PpaX is a pyrophosphatase from Bacillota, and the target here may be a single domain of it. Its sequence is: MVKGILFDLDGTLIDTNELIISSYRYTLKSQLRLEVSREEIIGYFGEPLMITLGRYCSVEQLPQLVKCYREYNLARHDTLTKSFPGVREALQLLKSRGLLIAVVTSKMRDTAQKGLALLNLLEHIDVLVGFEDTAKHKPDPAPVEKALEYLALNPSQVLMVGDSPYDVRSAHGAGVRCGVVEYSIFERGQLEKEKPDFWLTTLLDLPKYIGGIDETIVY

The site is mostly helical, mixing nonpolar residues such as Met50, Ile51 and Phe131 with charged ones such as Glu60, Arg70 and Glu132. A 92-residue minibinder faces it, mainly through its second helix.

The starting binder is: QDPKNLNEEEKRDLVRRTMRQLEKLDKEVTENIEKLNKAGEEGKESIKFTLRELLRQVMALGIYAKYMGVDDKELERTVARIRRKIMKALKQ

In silico complex, binder last:
């Protein structure tokens, strides 16, 4: 019986691919004088920021690279953040059916709220689990478990939707079924290895998987 | 280089270097908490922004060390202590 949906933010609800790529490229060039291709950066998508940056720097450099990345990312946020078709309508539909909606993201809360507000999605979000809300991060189940705690729901009462192998692993580690969006920048083979429970061409298709679970409880 | 292929001496060296960075960040955290306690309402938001940036840097060091194969209890406790100190300050 599904009562809530957990969403990843970047690559799922908001299109931040260019923002993320440019933030990495700027940081590596300005701090390390390295020019790294888009393709190499895309190959690291889904990794925590500090793991990707740590591939290129010493531990002494890492705090400054994180700072530089975040400063650039914030400065370009509104310009480079884009919408995916059908997302706002899908969230409205889910809310109209009485579902709770959580966002589970590796972003800091303030940055996540900024992106959601920019695209008029924030009003539909009941719970936001940001980077600072947990000590462990995707693919660890802790962020998904925190969302369940905030929603007061059991794992069987929610579905997660994301775009990365890290989302699937995090959800499954928490006992939550996970769908992946077909518009993901990740290679399909990478996602298939994680055995997601379903695939979505559009978030508007979510009712297919909610209605197939249990619709007997309204409240 | 494969981040999980450090030998034991390299891991110990990474712990020492990471702990030095955490000590530097902890000092900055303490200074900013003191500033926060003295700030007017408008000044508080700028200082809270700095504390959130420091939080990300502190956690980045912990996550990176763990990814590199380090399993050091003192390092883990240090990251957790600094995180708690920041989170407590941000709730003011």
């Amino acid at each position: 019986m599904v009562k809530g949906i957990l969403f990843d933010l970047d690559g799922t609800l908001i299109d931040t691919n260019e923002l993320i790529i440019s933030s990495y490229r700027y940081t590596l060039k300005s701090q390390l004088r390295l020019e790294v291709s888009r393709e190499e950066i895309i190959g690291y998508f889904g990794e925590p920021l500090m793991i990707t940056l740590g591939r290129y720097c010493s531990v002494e450099q890492l705090p400054q690279l994180v700072k530089c990345y975040r400063e650039y990312n914030l400065a370009r946020h509104d310009t480079l953040t884009k919408s995916f078709p059908g997302v706002r309508e899908a969230l409205q539909l889910l809310k109209s059916r009485g579902l709770l909606i959580a966002v589970v993201t590796s972003k800091m809360r303030d940055t996540a709220q900024k992106g959601l507000a920019l695209l008029n999605l924030l009003e539909h979000i009941d719970v936001l689990v940001g980077f600072e809300d947990t000590a462990k991060h995707k693919p660890d189940p802790a962020p998904v478990e925190k969302a369940l705690e905030y929603l007061a729901l059991n794992p069987s009462q929610v579905l997660m939707v994301g775009d990365s192998p890290y989302d699937v692993r995090s959800a499954h580690g928490a006992g939550v079924r996970c769908g992946v969006v077909e518009y993901s920048i990740f290679e399909r083979g990478q996602l298939e290895k994680e055995k997601p429970d379903f695939w979505l061409t559009t978030l508007l298709d979510l009712p297919k998987y909610i209605g197939g679970i249990d619709e007997t409880i309204v409240y | 280089q494969d981040p999980k292929n450090l030998n034991e001496e390299e891991k110990r060296d990474l712990v020492r270097r990471t702990m030095r960075q955490l000590e530097k960040l902890d000092k900055e955290v303490t200074e900013n908490i003191e500033k926060l306690n003295k700030a007017g309402e408008e000044g508080k938001e700028s200082i809270k922004f700095t504390l959130r940036e420091l939080l990300r840097q502190v956690m980045a060091l912990g996550i990176y060390a763990k990814y590199m194969g380090v399993d050091d209890k003192e390092l883990e406790r240090t990251v957790a202590r600094i995180r708690r100190k920041i989170m407590k300050a941000l709730k003011q």

Every structure and binding outcome here is predicted rather than measured. Each mutant is built from, and compared with, the best design so far, called the reference.

## Position 64

Does threonine in place of the binder's Tyr64 make a better binder?

Result: No, it is predicted to be far poorer, with no reliable pose. Tyr64 rests against the target's Gly54 and Leu62. Glycine leaves room for a large ring, and threonine is probably too short to fill it.

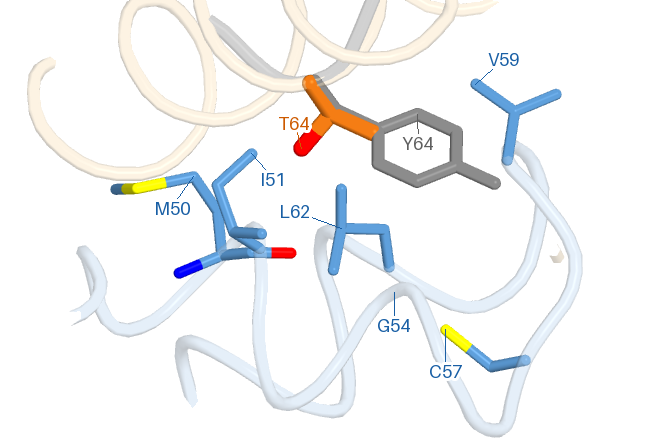
Threonine (orange) in place of Tyr64 (gray), overlaid on the reference pose, with target residues including Gly54 and Leu62 in blue. Dashes in these pictures mark polar contacts in a single prediction; a bond that most other predictions lack is treated as absent in the text.

## Position 14

With glutamate in place of the binder's Leu14, is binding kept, gained or lost?

Result: A large loss is predicted, and the placement becomes uncertain. Leu14, on the first helix, touches the target's Val59. A charged group likely makes a poor partner for that greasy side chain.

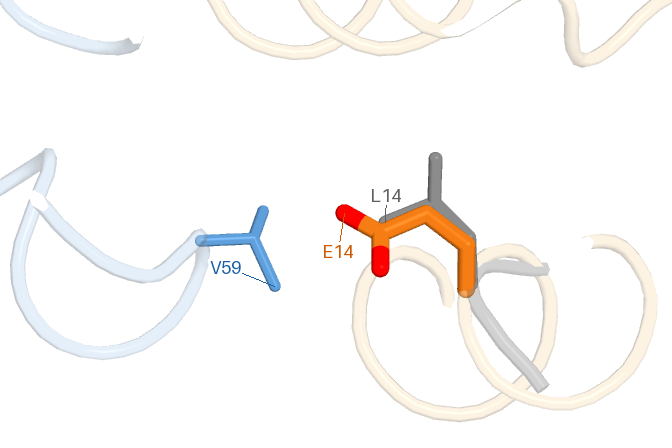
Glutamate in place of Leu14, by the target's Val59.

## Positions 55 and 61

Do phenylalanine in place of the binder's Leu55 and tyrosine in place of Leu61 loosen its hold?

Result: Yes, the modelled hold is much looser, with no dependable pose. These second-helix leucines meet the target's Glu132 and Pro63, respectively. Rings may crowd the fit, though either replacement could be responsible.

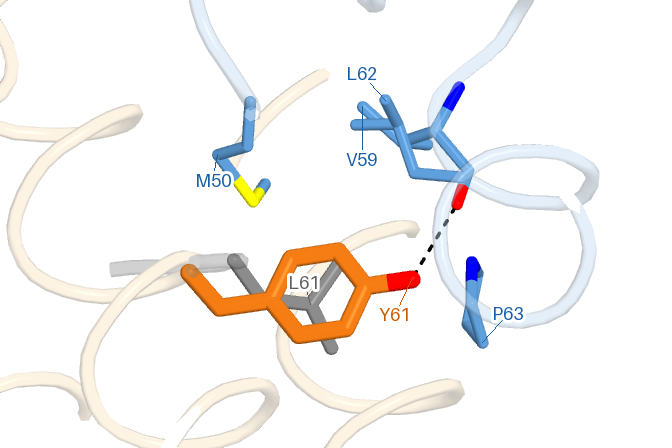
Tyrosine in place of Leu61, near the target's Leu62 and Pro63.

## Position 59

Is arginine in place of the binder's Met59 an upgrade?

Result: No, it is a steep predicted downgrade, leaving the docking unresolved. Met59 lies against the target's Phe131 and Ala135, a nonpolar patch that probably cannot accommodate arginine's charge.

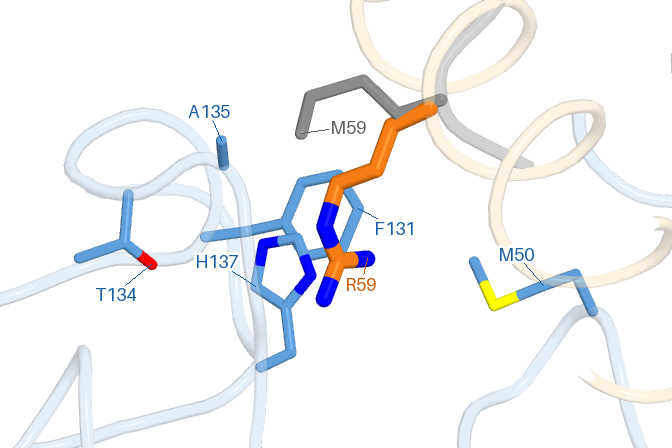
Arginine in place of Met59, overlaid on the reference pose near the target's Phe131 and Ala135.

## Position 83

Does proline in place of the binder's Arg83 improve binding?

Result: No, predicted binding is far worse, and no convincing pose emerges. Arg83 hydrogen-bonds to the backbone of the target's Glu132. Proline cannot donate that bond and may also distort the third helix.

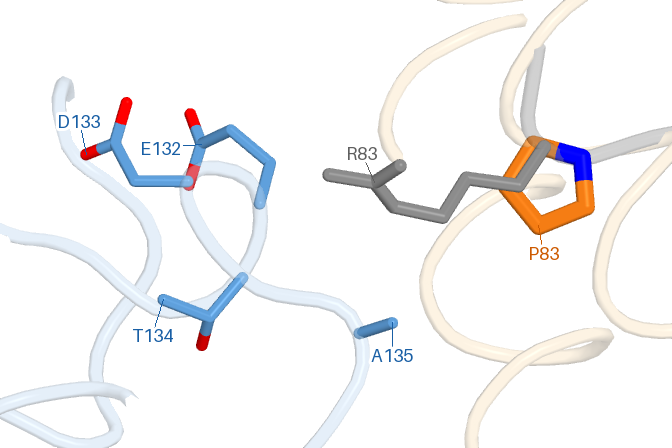
Proline in place of Arg83, overlaid on the reference pose beside the target's Glu132.

## Positions 14 and 87

What happens to binding with proline in place of the binder's Leu14 and glycine in place of Met87?

Result: It is expected to fall sharply, and the pose is in doubt. The original side chains cover the target's Val59 and Glu132, respectively. Both replacements offer less surface and tend to destabilize helices, so either could contribute.

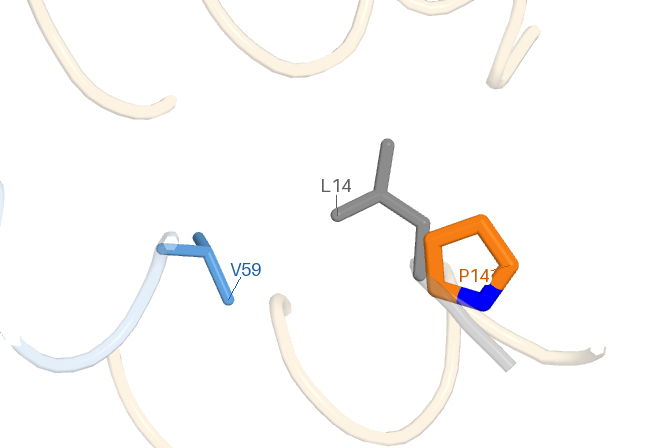
Proline in place of Leu14, overlaid on the reference pose by the target's Val59.

## Positions 14 and 67

Do serine in place of the binder's Leu14 and arginine in place of Tyr67 weaken its grip?

Result: Yes, greatly, according to the prediction, which finds no secure placement. Leu14 meets the target's Val59 and Tyr67 its Ile51. Both nonpolar partners would get more polar neighbors, and the two effects cannot be separated.

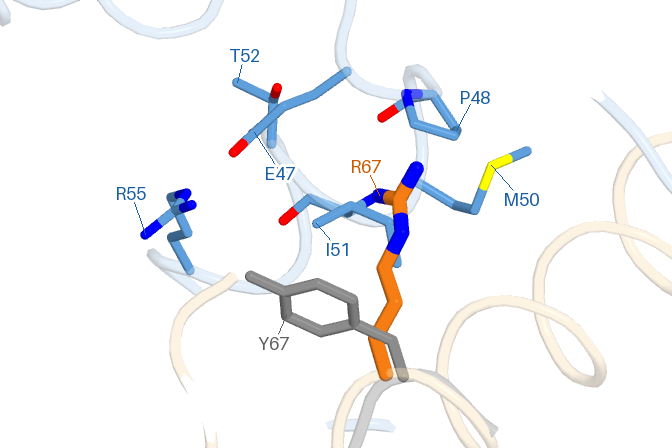
Arginine in place of Tyr67, overlaid on the reference pose near the target's Ile51 and Arg55.

## Position 67

Is histidine in place of the binder's Tyr67 a step up?

Result: Yes, it is a predicted upgrade, and this mutant becomes the reference. The smaller ring keeps tyrosine's contact with the target's Ile51, while the binder's Arg52 loses touch with the target's Met108. These contacts do not explain the gain.

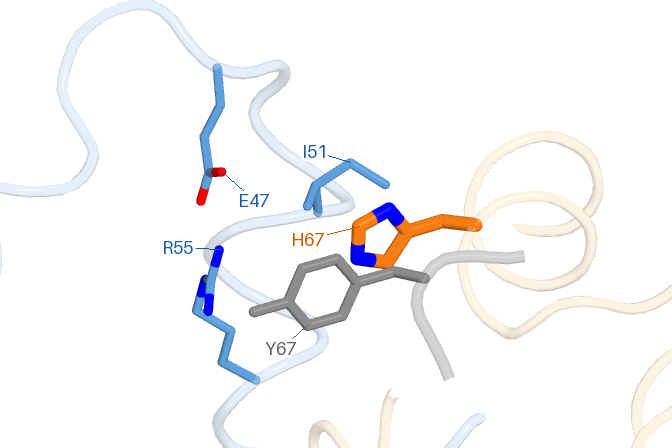
Histidine in place of Tyr67, with the target's Glu47, Ile51 and Arg55.

## Positions 17 and 49

Do glutamine in place of the binder's Arg17 and histidine in place of Phe49 make a better binder?

Result: No, the computed binding is far poorer, without a trustworthy pose. Arg17 touches the target's Val59 and forms a salt bridge with its Glu60, while Phe49 leans on its Leu74. Neutral glutamine cannot keep the bridge, a plausible cause, although histidine may share the blame.

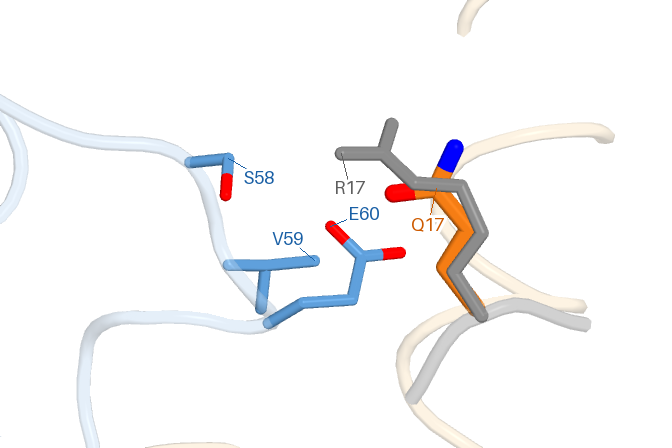
Glutamine in place of Arg17, beside the target's Val59 and Glu60.

## Positions 49 and 56

With tyrosine in place of the binder's Phe49 and glutamate in place of Arg56, is binding kept, gained or lost?

Result: A large gain is predicted, and both replacements join His67 in the reference. Tyr49 still meets the target's Leu74. Arg56 pairs with the target's Asp110 but sits close to its similarly charged Arg70. Glu56 instead forms a salt bridge with Arg70 and lies against the target's Val66 and Met108, while the binder's Glu53 gives up its own bridge to Arg70. Relief of repulsion is a reasonable explanation, but neither replacement is tested alone.

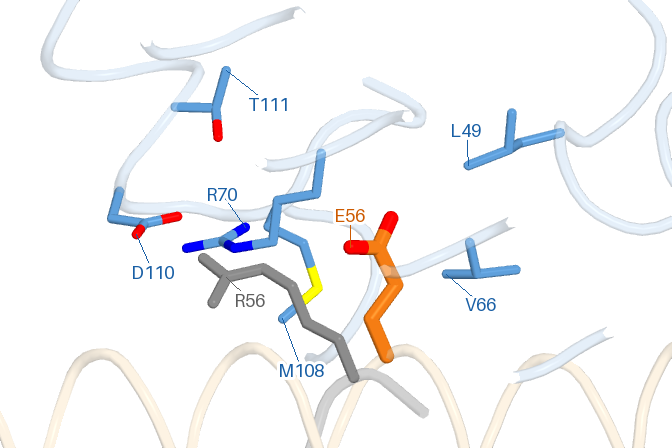
Glutamate in place of Arg56, among the target's Val66, Arg70, Met108 and Asp110.

## Positions 20 and 21

Does glutamate in place of both Arg20 and Gln21 loosen the binder's hold?

Result: No, the modelled hold is about the same, so the reference stays. Position 20 has no lasting target contact with either side chain. Glu21 touches the target's Glu60 as glutamine does, and the pair of replacements seems to tolerate these adjacent negative charges.

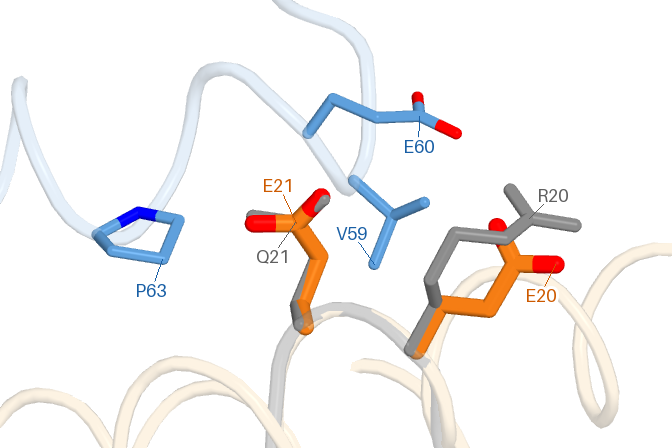
Glutamate in place of Arg20 and Gln21, with the target's Val59, Glu60 and Pro63.

## Positions 67 and 83

Are valine in place of the binder's His67 and alanine in place of Arg83 an upgrade?

Result: No, together they are a predicted downgrade. Valine still reaches the target's Ile51, but alanine loses the hydrogen bond to the target's Glu132 backbone. That loss would fit the proline result, though valine's part is unknown.

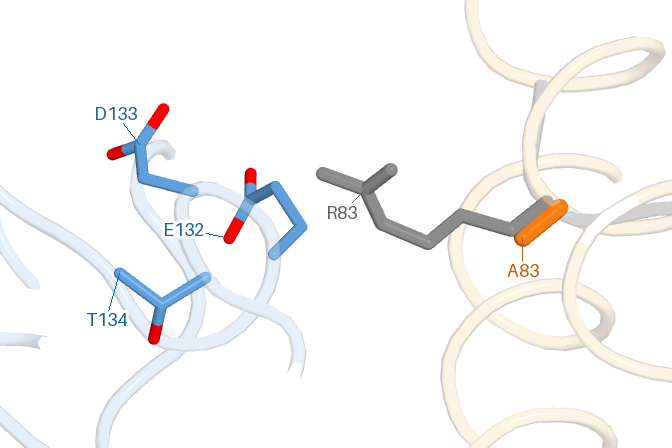
Alanine in place of Arg83, near the target's Glu132, Asp133 and Thr134.

## Position 49

Does glutamate in place of the binder's Tyr49 make a better binder?

Result: No, the two are predicted to be on par, and Tyr49 stays. Glutamate trades contact with the target's Leu74 for a salt bridge to its Arg70, while approaching its negative Asp110. These effects may cancel.

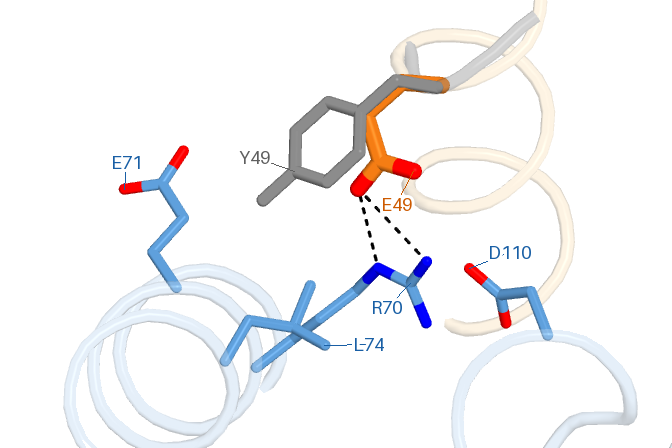
Glutamate in place of Tyr49, with the target's Arg70, Leu74 and Asp110.

## Position 56

With tyrosine in place of the binder's Glu56, is binding kept, gained or lost?

Result: It is expected to be kept, and the reference is unchanged. The ring loses glutamate's salt bridge but adds contacts with the target's Leu49, Met50 and Phe131, while the binder's Glu53 resumes pairing with the target's Arg70. A negative charge at 56 appears dispensable.

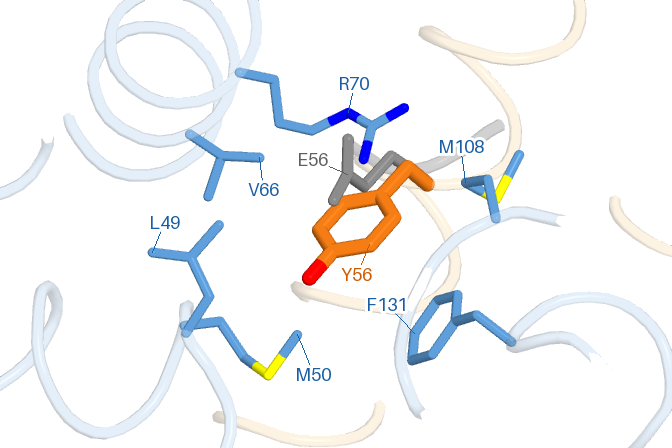
Tyrosine in place of Glu56, amid the target's Leu49, Met50, Arg70 and Phe131.

## Position 56 again

Does tryptophan in place of the binder's Glu56 loosen its hold?

Result: Yes, the predicted hold loosens. Tryptophan touches the same target residues as tyrosine, and the binder's Glu53 again takes over the bridge to the target's Arg70. This time, however, the binder's Arg52 stops resting on the target's Asp110. The bulkier ring may fit less comfortably.

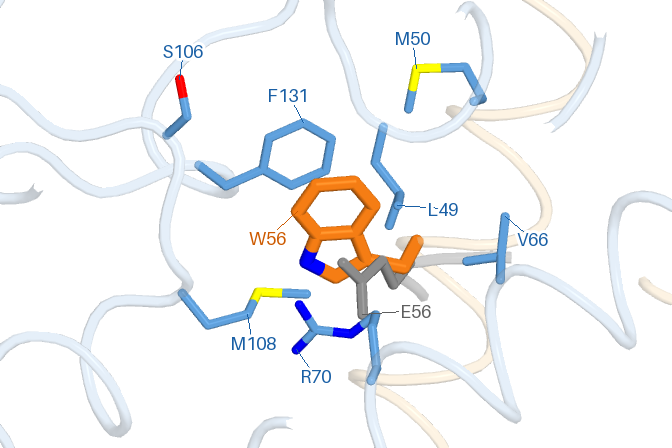
Tryptophan in place of Glu56, amid the target's Met50, Val66, Arg70 and Met108.

## Position 21

Is histidine in place of the binder's Gln21 an upgrade?

Result: No, it is a computed downgrade. Both side chains touch the target's Glu60, so the contacts leave the drop unexplained.

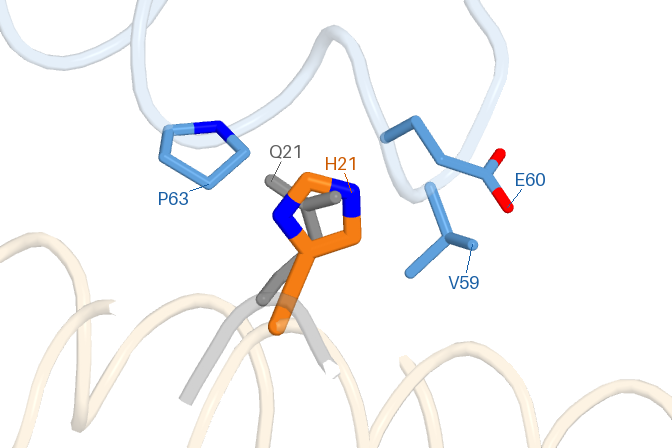
Histidine in place of Gln21, near the target's Glu60 and Pro63.

## What this target wants

The best design carries Tyr49, Glu56 and His67. It has a confidently modelled interface and is predicted to bind far better than the start.

Its sequence is: QDPKNLNEEEKRDLVRRTMRQLEKLDKEVTENIEKLNKAGEEGKESIKYTLRELLEQVMALGIYAKHMGVDDKELERTVARIRRKIMKALKQ

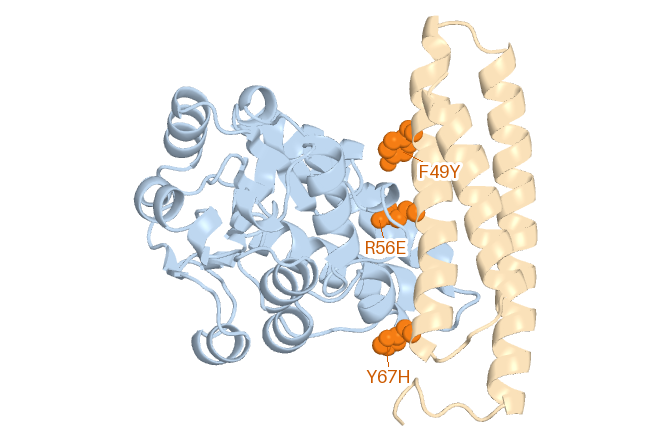
The final complex, with the target pale blue, the binder pale orange and the changed side chains as orange spheres.

The predictions favor keeping the binder's Leu14 against the target's Val59, Met59 against its Phe131, and the large Tyr64 ring over its Gly54 and Leu62. They also favor the binder's Arg83 for bonding to the target's Glu132 backbone, and histidine over tyrosine at binder position 67, beside the target's Ile51. The binder's Arg17, Leu55, Leu61 and Met87 look worth keeping, although they are changed only in pairs.

Near the target's Arg70, glutamate or tyrosine suits binder position 49 or 56, though glutamate at 49 and tyrosine at 56 are not tried together. Tryptophan at 56 is disfavored, and arginine probably is too. Elsewhere on the binder, the predictions argue against charge at 14 or 59, a short side chain at 64, histidine at 21 and proline in the helices.